Side-chain replacements in an antibody Fv modelled against GrpE

The starting design is an antibody Fv that sits against the helices of the nucleotide exchange factor GrpE from unclassified Acidobacteriota.

The target, possibly one domain of the protein: MDLDEAYKKLAERQREVEEKLRELAALADEVATAQHQFRRVEMDKFEELNQALEAALEDYARARRRFGEALQGE

The starting heavy and light variable domains: VH: EVQLQQSGAELVKPGASVKLSCKASGYTSTLQFIHWVKQRPGRGLEWIGRILPEVSPIKYNLKFKSKATLTVDKPSSTAYMQLSSLTSEDSAVYYCARGPFLGVPNLRYWGQGTTLTVSS VL: QAVVTQESALTTSPGETVTLTCRSSTGAVDDDYDFNWVQEKPRHLFTGLIGGTSNRIPGVPARFSGSLIGNKAALTITGAQTEDEAIYFCALVYGSVYVFGGGTKLTVL

Here is the predicted structure of the unmutated complex.
């Protein structure tokens, strides 16, 4: 993978992380605004988004390492 | 300028719980994880887990998942770690540390540590 | 379940170059792993030095560098100073999980 491809992949993975973070933040804000306890549905959604965020962070970490290798390896 | 101020030393009995705190000041322009680390003499360091204060996603070291609970109070910029069912093996100095959410992972800034002594 | 192994102690002198090493029991320093280095000075004064195996954290003196030598991570201090006397921990980083070594006590005489 050349340097330009590695950079574009890294940028894509970063956008995916930021999107999942925004989804988590939006859910937290919605519940805080309603001023009631999370229902089972909201708790399941939080767990789903947390898992998706962790997967996106792992993909980002791999892309970050590959970009770093491309910078050093030519 | 970033500072992490931790709560004072604790002396507790076996079987009890304790809640340690870590107050962050001097925010950066980027999101930061708060990490927790255990230090016992001769045992080196053990990473316990980390939390992103803004929306509270958490990752635990599996070894500590039933021992430690990480939380955050956003208005006060304070992270907490509760340790449950304390034994003498939990006697240690506990640190919080701060590193970036994105970019190259690191543990750039550290608190001063909180000494926990579990004694009968 | 990785075990991270470091030299227990090293001695150097002011002005000398010293290299500390760090090895994972899983053996691989490949695409899925990197290493951090952390310094502990007396009175539990901790600070990060290196992230991502070779990325010096802003504010860390240029004499500190991180690299891979064979299957080991290395922290090199080029021109050691008396203030560098400290304990140095490496950590293997995989999947956002950190696994620390036992630390290397560096003495500068």
């Amino acid at each position: 993978m050349d340097l330009d491809e590695a950079y574009k992949k890294l940028a894509e993975r970063q956008r995916e992380v930021e999107e999942k973070l925004r989804e988590l933040a939006a859910l937290a804000d919605e519940v805080a605004t309603a001023q009631h306890q999370f229902r089972r549905v909201e708790m399941d959604k939080f767990e789903e988004l947390n898992q998706a965020l962790e997967a996106a962070l792992e993909d980002y970490a791999r892309a970050r390492r590959r970009f770093g290798e491309a910078l050093q390896g030519e | 300028e970033v500072q992490l101020q931790q709560s004072g030393a604790e002396l507790v009995k076996p079987g009890a719980s304790v809640k340690l705190s870590c107050k962050a000041s001097g925010y950066t322009s980027t999101l930061q994880f708060i990490h927790w680390v255990k230090q016992r003499p001769g045992r080196g360091l053990e990473w316990i887990g980390r939390i992103l204060p803004e929306v509270s996603p958490i990752k635990y070291n599996l070894k500590f998942k039933s021992k430690a609970t990480l939380t955050v109070d956003k208005p006060s910029s304070t992270a907490y770690m509760q340790l449950s069912s304390l034994t003498s093996e939990d006697s240690a100095v506990y640190y919080c540390a701060r590193g970036p959410f994105l970019g190259v992972p690191n543990l750039r800034y550290w608190g001063q540590g909180t000494t926990l002594t579990v004694s009968s | 379940q990785a075990v991270v192994t470091q030299e227990s102690a090293l001695t150097t002198s002011p002005g000398e170059t010293v290299t500390l090493t760090c090895r994972s029991s899983t053996g691989a320093v490949d695409d899925d792993y990197d290493f951090n280095w952390v310094q502990e000075k007396p009175r539990h004064l901790f600070t990060g030095l290196i992230g991502g195996t070779s990325n010096r954290i802003p504010g860390v003196p240029a004499r500190f560098s991180g690299s891979l030598i064979g299957n080991k991570a290395a922290l090199t201090i080029t021109g050691a100073q008396t203030e560098d006397e400290a304990i140095y921990f490496c950590a293997l980083v995989y999947g956002s999980v950190y696994v620390f070594g036992g630390g290397t006590k560096l003495t500068v005489l």

Numbering runs sequentially along each chain, and binder residues are marked heavy or light. All structures and outcomes here come from computation, and none from experiment.

In CDR-H2, heavy L52, V55 and P57 cover a nonpolar patch formed by target L21, A25 and L53, while heavy R50 forms a salt bridge with target E54. In CDR-H3, heavy F101 and L102 lie around target V17, L57 and Y60. In CDR-L1, light D31 meets a charged stretch containing target R65, R66 and E69. This design is the first baseline, and any variant that betters the baseline takes its place.

What does heavy F101->P do in CDR-H3? Predicted binding is greatly reduced. The phenylalanine rests against target V17, L21 and L57, whereas the proline variant cannot be placed reliably. Proline probably gives up this hydrophobic contact and may also distort the loop.

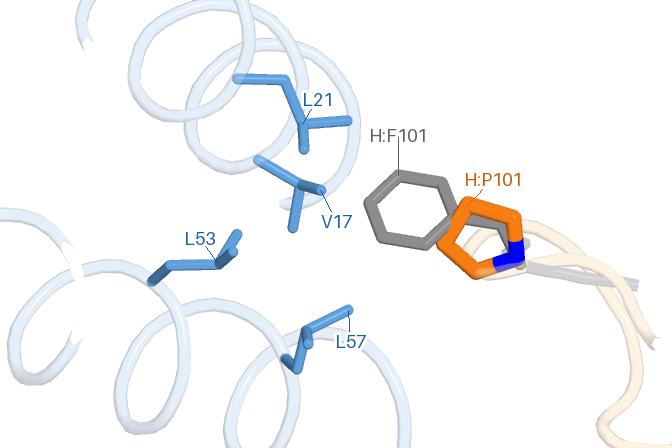
Heavy F101->P beside target V17, L21, L53 and L57, with the old side chain gray, the new one orange and target residues blue. Each close-up shows one of several predicted models, with close polar atoms joined by dashes; the description keeps to bonds found in a majority of the models.

How does heavy G103->N fare in the same loop? It is computed to be highly unfavorable. The glycine backbone hydrogen-bonds to target Y60, and with asparagine no dependable complex emerges. The loop may need glycine's flexibility or small size here.

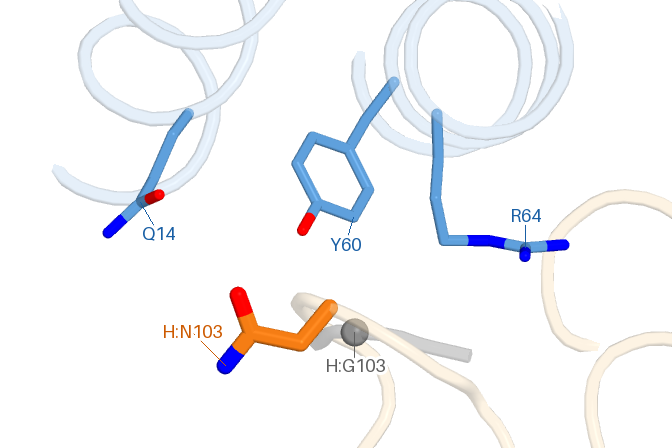
Heavy G103->N near target Q14, Y60 and R64.

What follows from heavy P57->E in CDR-H2? The replacement is predicted to be severely damaging. Proline contacts target L53, but the variant's position on the target is uncertain. A carboxylate plausibly sits poorly beside that leucine and the acidic target E54.

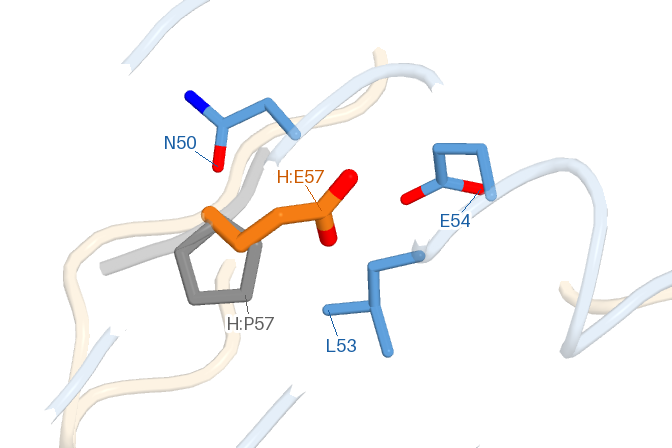
Heavy P57->E, laid onto the earlier design's pose, with target N50, L53 and E54.

What is the effect of heavy V104->T + light D31->Y? Predicted binding is essentially unchanged, and the baseline stays. Heavy 104 only grazes target R64 with either side chain. At light 31, tyrosine keeps the backbone hydrogen bond to target R65 and lies against target R62 and R66. Losing the salt bridge to target R66 may offset relief from the repulsion of target E69.

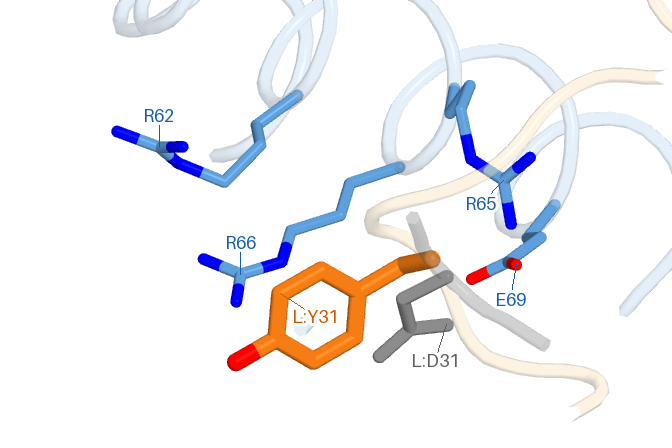
Light D31->Y among target R62, R65, R66 and E69.

And light D31->R alone? Predicted binding is improved, making this the baseline. Arginine retains the backbone bond to target R65 and turns the repulsion from target E69 into a salt bridge. It now lies against the like-charged target R66, but neighboring light D32 gains a salt bridge to that residue. The loop's charges thus appear better matched to the helix.

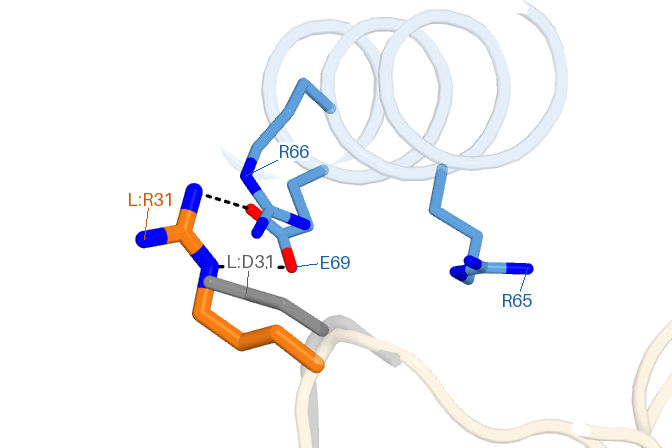
Light D31->R facing target R65, R66 and E69.

What happens with heavy L52->I + light D32->Q? The pair is computed to be strongly unfavorable. In the baseline, heavy L52 touches target L21, and light D32 forms salt bridges with target R62 and R66. The variant yields no trustworthy placement. Removing the negative charge is a plausible cause, though the differently branched isoleucine could also contribute.

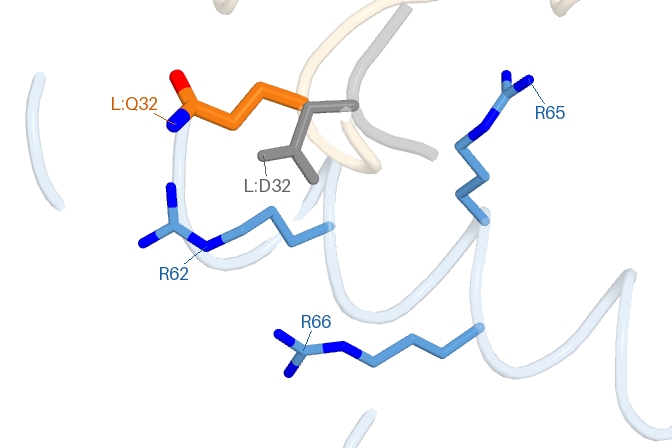
Light D32->Q with target R62, R65 and R66.

How does the added hydroxyl of heavy F101->Y affect the design? Predicted binding is sharply reduced. Tyrosine keeps the contact with target L21 but loses those with target V17 and L57. This nonpolar site seems to have no place for a polar tip on the ring.

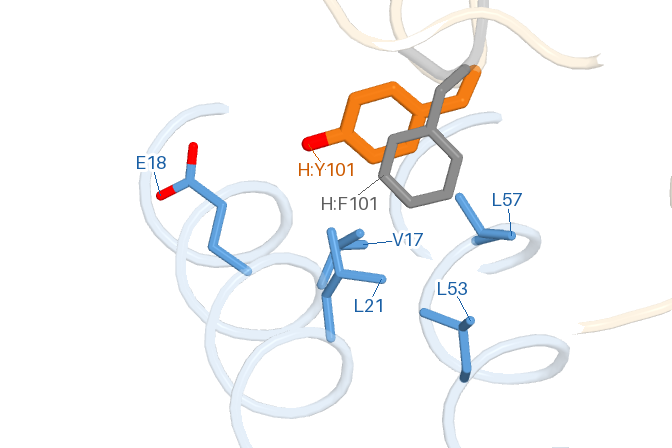
Heavy F101->Y amid target V17, E18, L21, L53 and L57.

What comes of heavy L102->F + heavy V104->P in CDR-H3? The combination is predicted to be advantageous and becomes the baseline. Phenylalanine preserves leucine's contacts with target Q14, V17 and Y60 and also reaches target E18. Proline settles against target R64, which valine only brushed, while heavy V55 loses touch with target L21. Broader packing and a stiffer loop may both help, but their shares cannot be separated.

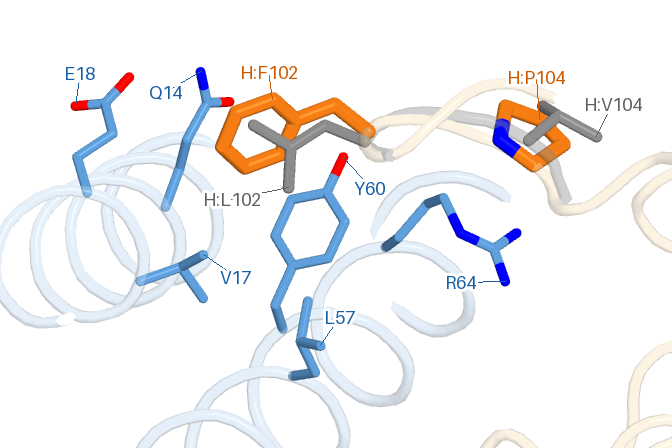
Heavy L102->F + heavy V104->P with target Q14, V17, E18, Y60 and R64.

How does heavy P57->L + light G95->D compare? Predicted binding is much reduced. Heavy P57 now touches target L24 and L53, and leucine keeps only the latter. In CDR-L3, the glycine skims target E58, whereas aspartate finds no stable partner, perhaps through repulsion. Contacts from heavy I58 to target N50, heavy K59 to target E54 and light R31 to target R66 also disappear. Either replacement could be responsible.

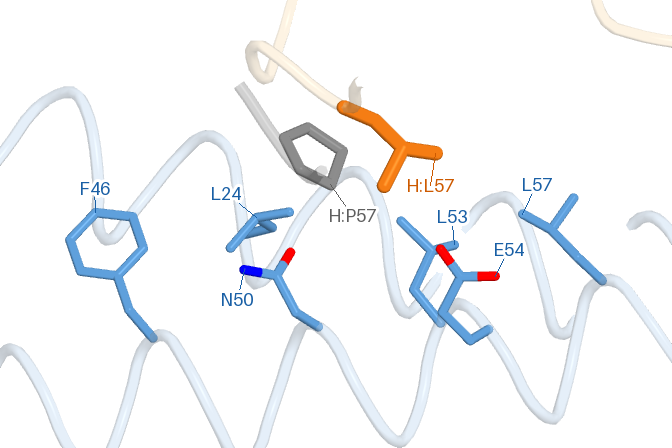
Heavy P57->L near target L24, N50, L53 and E54.

What about heavy P57->F by itself? This is computed to be favorable and is carried into the baseline. The ring gives up proline's contact with target L24 but spreads over target N50, L53, E54 and L57. That wider coverage apparently outweighs losing the heavy I58 backbone bond to target N50 and the heavy K59 contact with target E54.

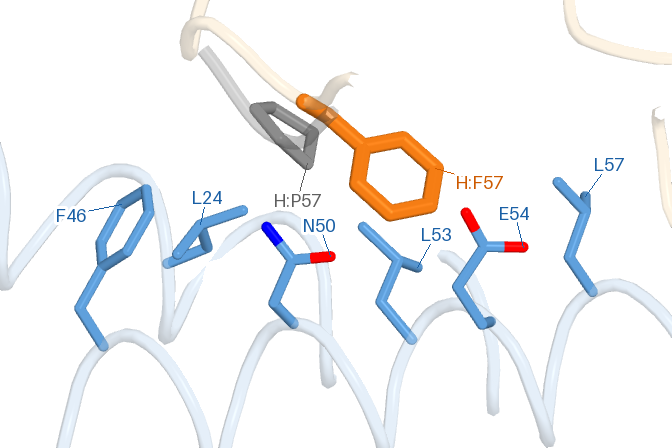
Heavy P57->F alongside target N50, L53, E54 and L57.

What does heavy F102->N bring? It is predicted to be very damaging. Where the ring spans target Q14, V17, E18 and Y60, asparagine reaches only Y60. The heavy G103 backbone bond to target Y60 also goes, as does light D34's packing against target R65. A bulky nonpolar side chain here probably helps seat the surrounding interface.

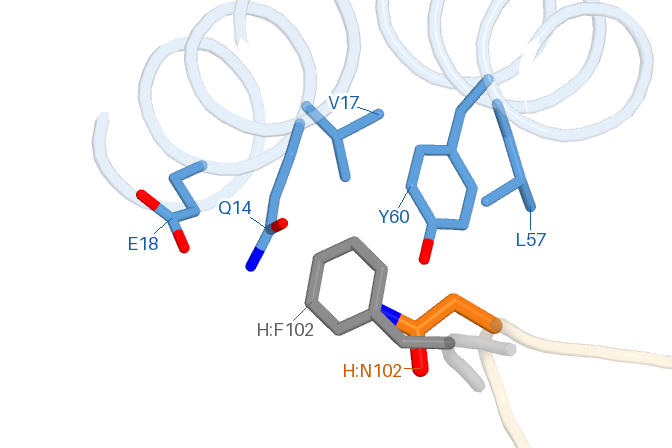
Heavy F102->N beside target Q14, V17, E18 and Y60.

How does the design respond to light G95->S? The replacement is predicted to be tolerated, with no clear gain, and is not kept. Glycine scarcely reaches target E54 and E58, while serine touches and hydrogen-bonds to E58. The new bond may merely replace one with water.

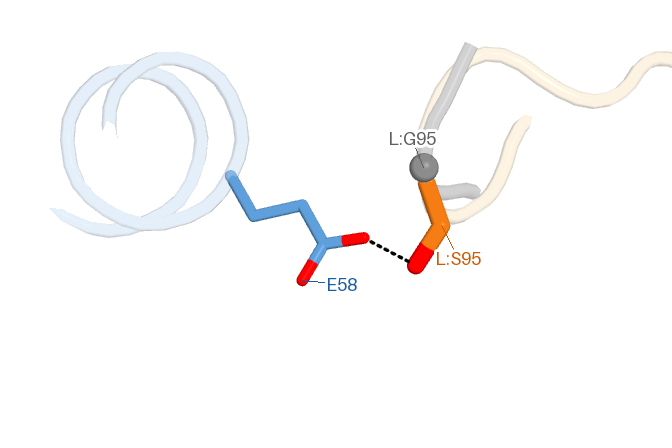
Light G95->S next to target E58.

What results from light R31->T + light Y33->H? Predicted binding is about the same, so the baseline stands. Threonine keeps the backbone bond to target R65, loses contact with target R66 and trades the salt bridge to target E69 for a hydrogen bond. Light 33 hardly meets target R65 either way. A neutral polar partner for target E69 may therefore serve about as well as a positive one.

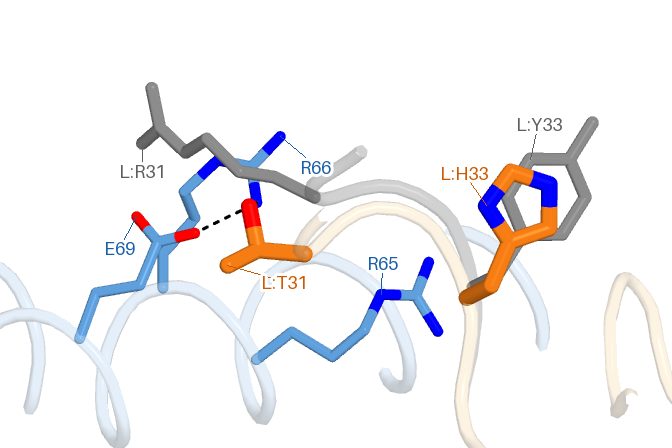
Light R31->T + light Y33->H with target R65, R66 and E69.

Where does heavy F102->G lead? Predicted binding is drastically reduced. Glycine holds none of the ring's contacts. Backbone bonds from heavy G103 to target Y60 and from light R31 to target R66 vanish too, along with the salt bridge from light D34 to target R64. As with asparagine, the spreading losses suggest that heavy 102 acts as an anchor.

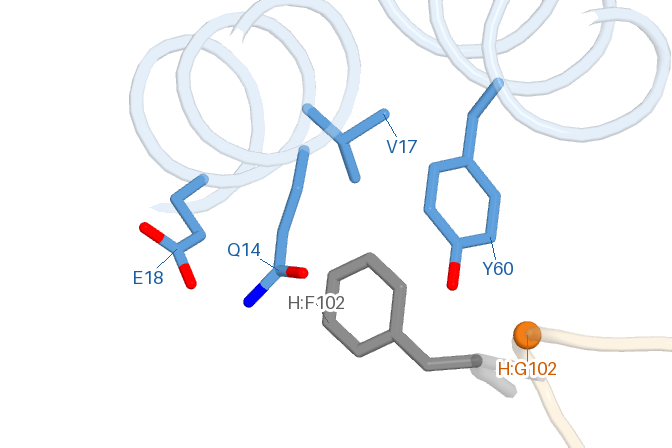
Heavy F102->G opposite target Q14, V17, E18 and Y60.

How does heavy F102->W + heavy P105->S turn out? The pair is computed to be unfavorable and is set aside. Tryptophan touches the same target residues as phenylalanine, while serine loses proline's faint contact with target R64. Heavy F33 gains a contact with target L57, but light R31 loses its backbone bond to target R66, and light D34 its packing against target R65. Either the larger ring or a looser loop might shift the Fv.

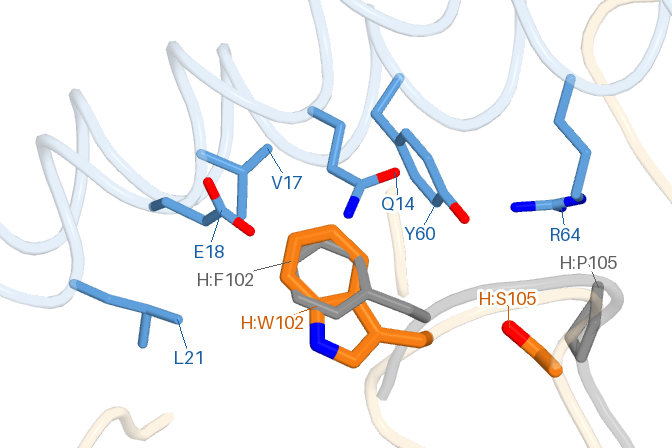
Heavy F102->W + heavy P105->S with target Q14, V17, E18, Y60 and R64.

The best design overall carries heavy P57->F + heavy L102->F + heavy V104->P + light D31->R. Its predicted binding is greatly improved over the start, and its interface is modelled with confidence.

Its sequence: VH: EVQLQQSGAELVKPGASVKLSCKASGYTSTLQFIHWVKQRPGRGLEWIGRILPEVSFIKYNLKFKSKATLTVDKPSSTAYMQLSSLTSEDSAVYYCARGPFFGPPNLRYWGQGTTLTVSS VL: QAVVTQESALTTSPGETVTLTCRSSTGAVDRDYDFNWVQEKPRHLFTGLIGGTSNRIPGVPARFSGSLIGNKAALTITGAQTEDEAIYFCALVYGSVYVFGGGTKLTVL

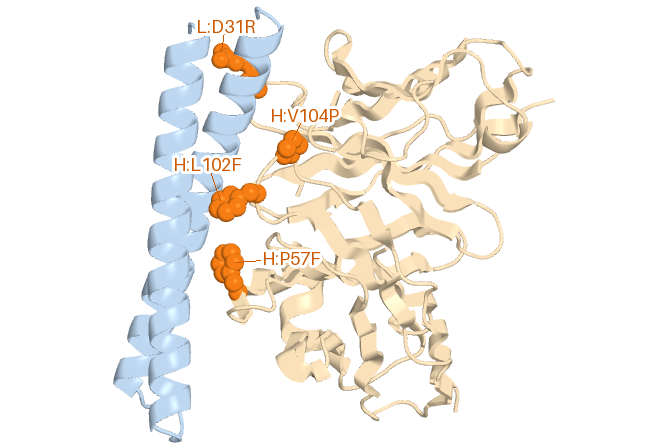
The whole final complex, with the target pale blue, the binder pale orange and side chains that differ from the start as orange spheres.

For this target, the predictions favor an aromatic core bordered by matched charges. Phenylalanine suits heavy 57 against target L53 and L57, heavy 101 against target V17 and L57, and heavy 102 against target V17 and Y60. Glycine at heavy 103 supplies backbone hydrogen bonds, and proline at heavy 104 is favored at least in company with heavy F102. At the border, heavy R50 pairs with target E54, and light D32 and D34 pair with the target's run of R64, R65 and R66. Light 31 does best with a side chain that engages target E69, such as arginine or possibly threonine.

The predictions argue against glutamate at heavy 57, proline or tyrosine at heavy 101, small or polar residues at heavy 102, and asparagine at heavy 103. On the less certain evidence of paired replacements, they also discourage isoleucine at heavy 52, leucine at heavy 57, tryptophan at heavy 102, serine at heavy 105, removing the acid at light 32 and adding one at light 95.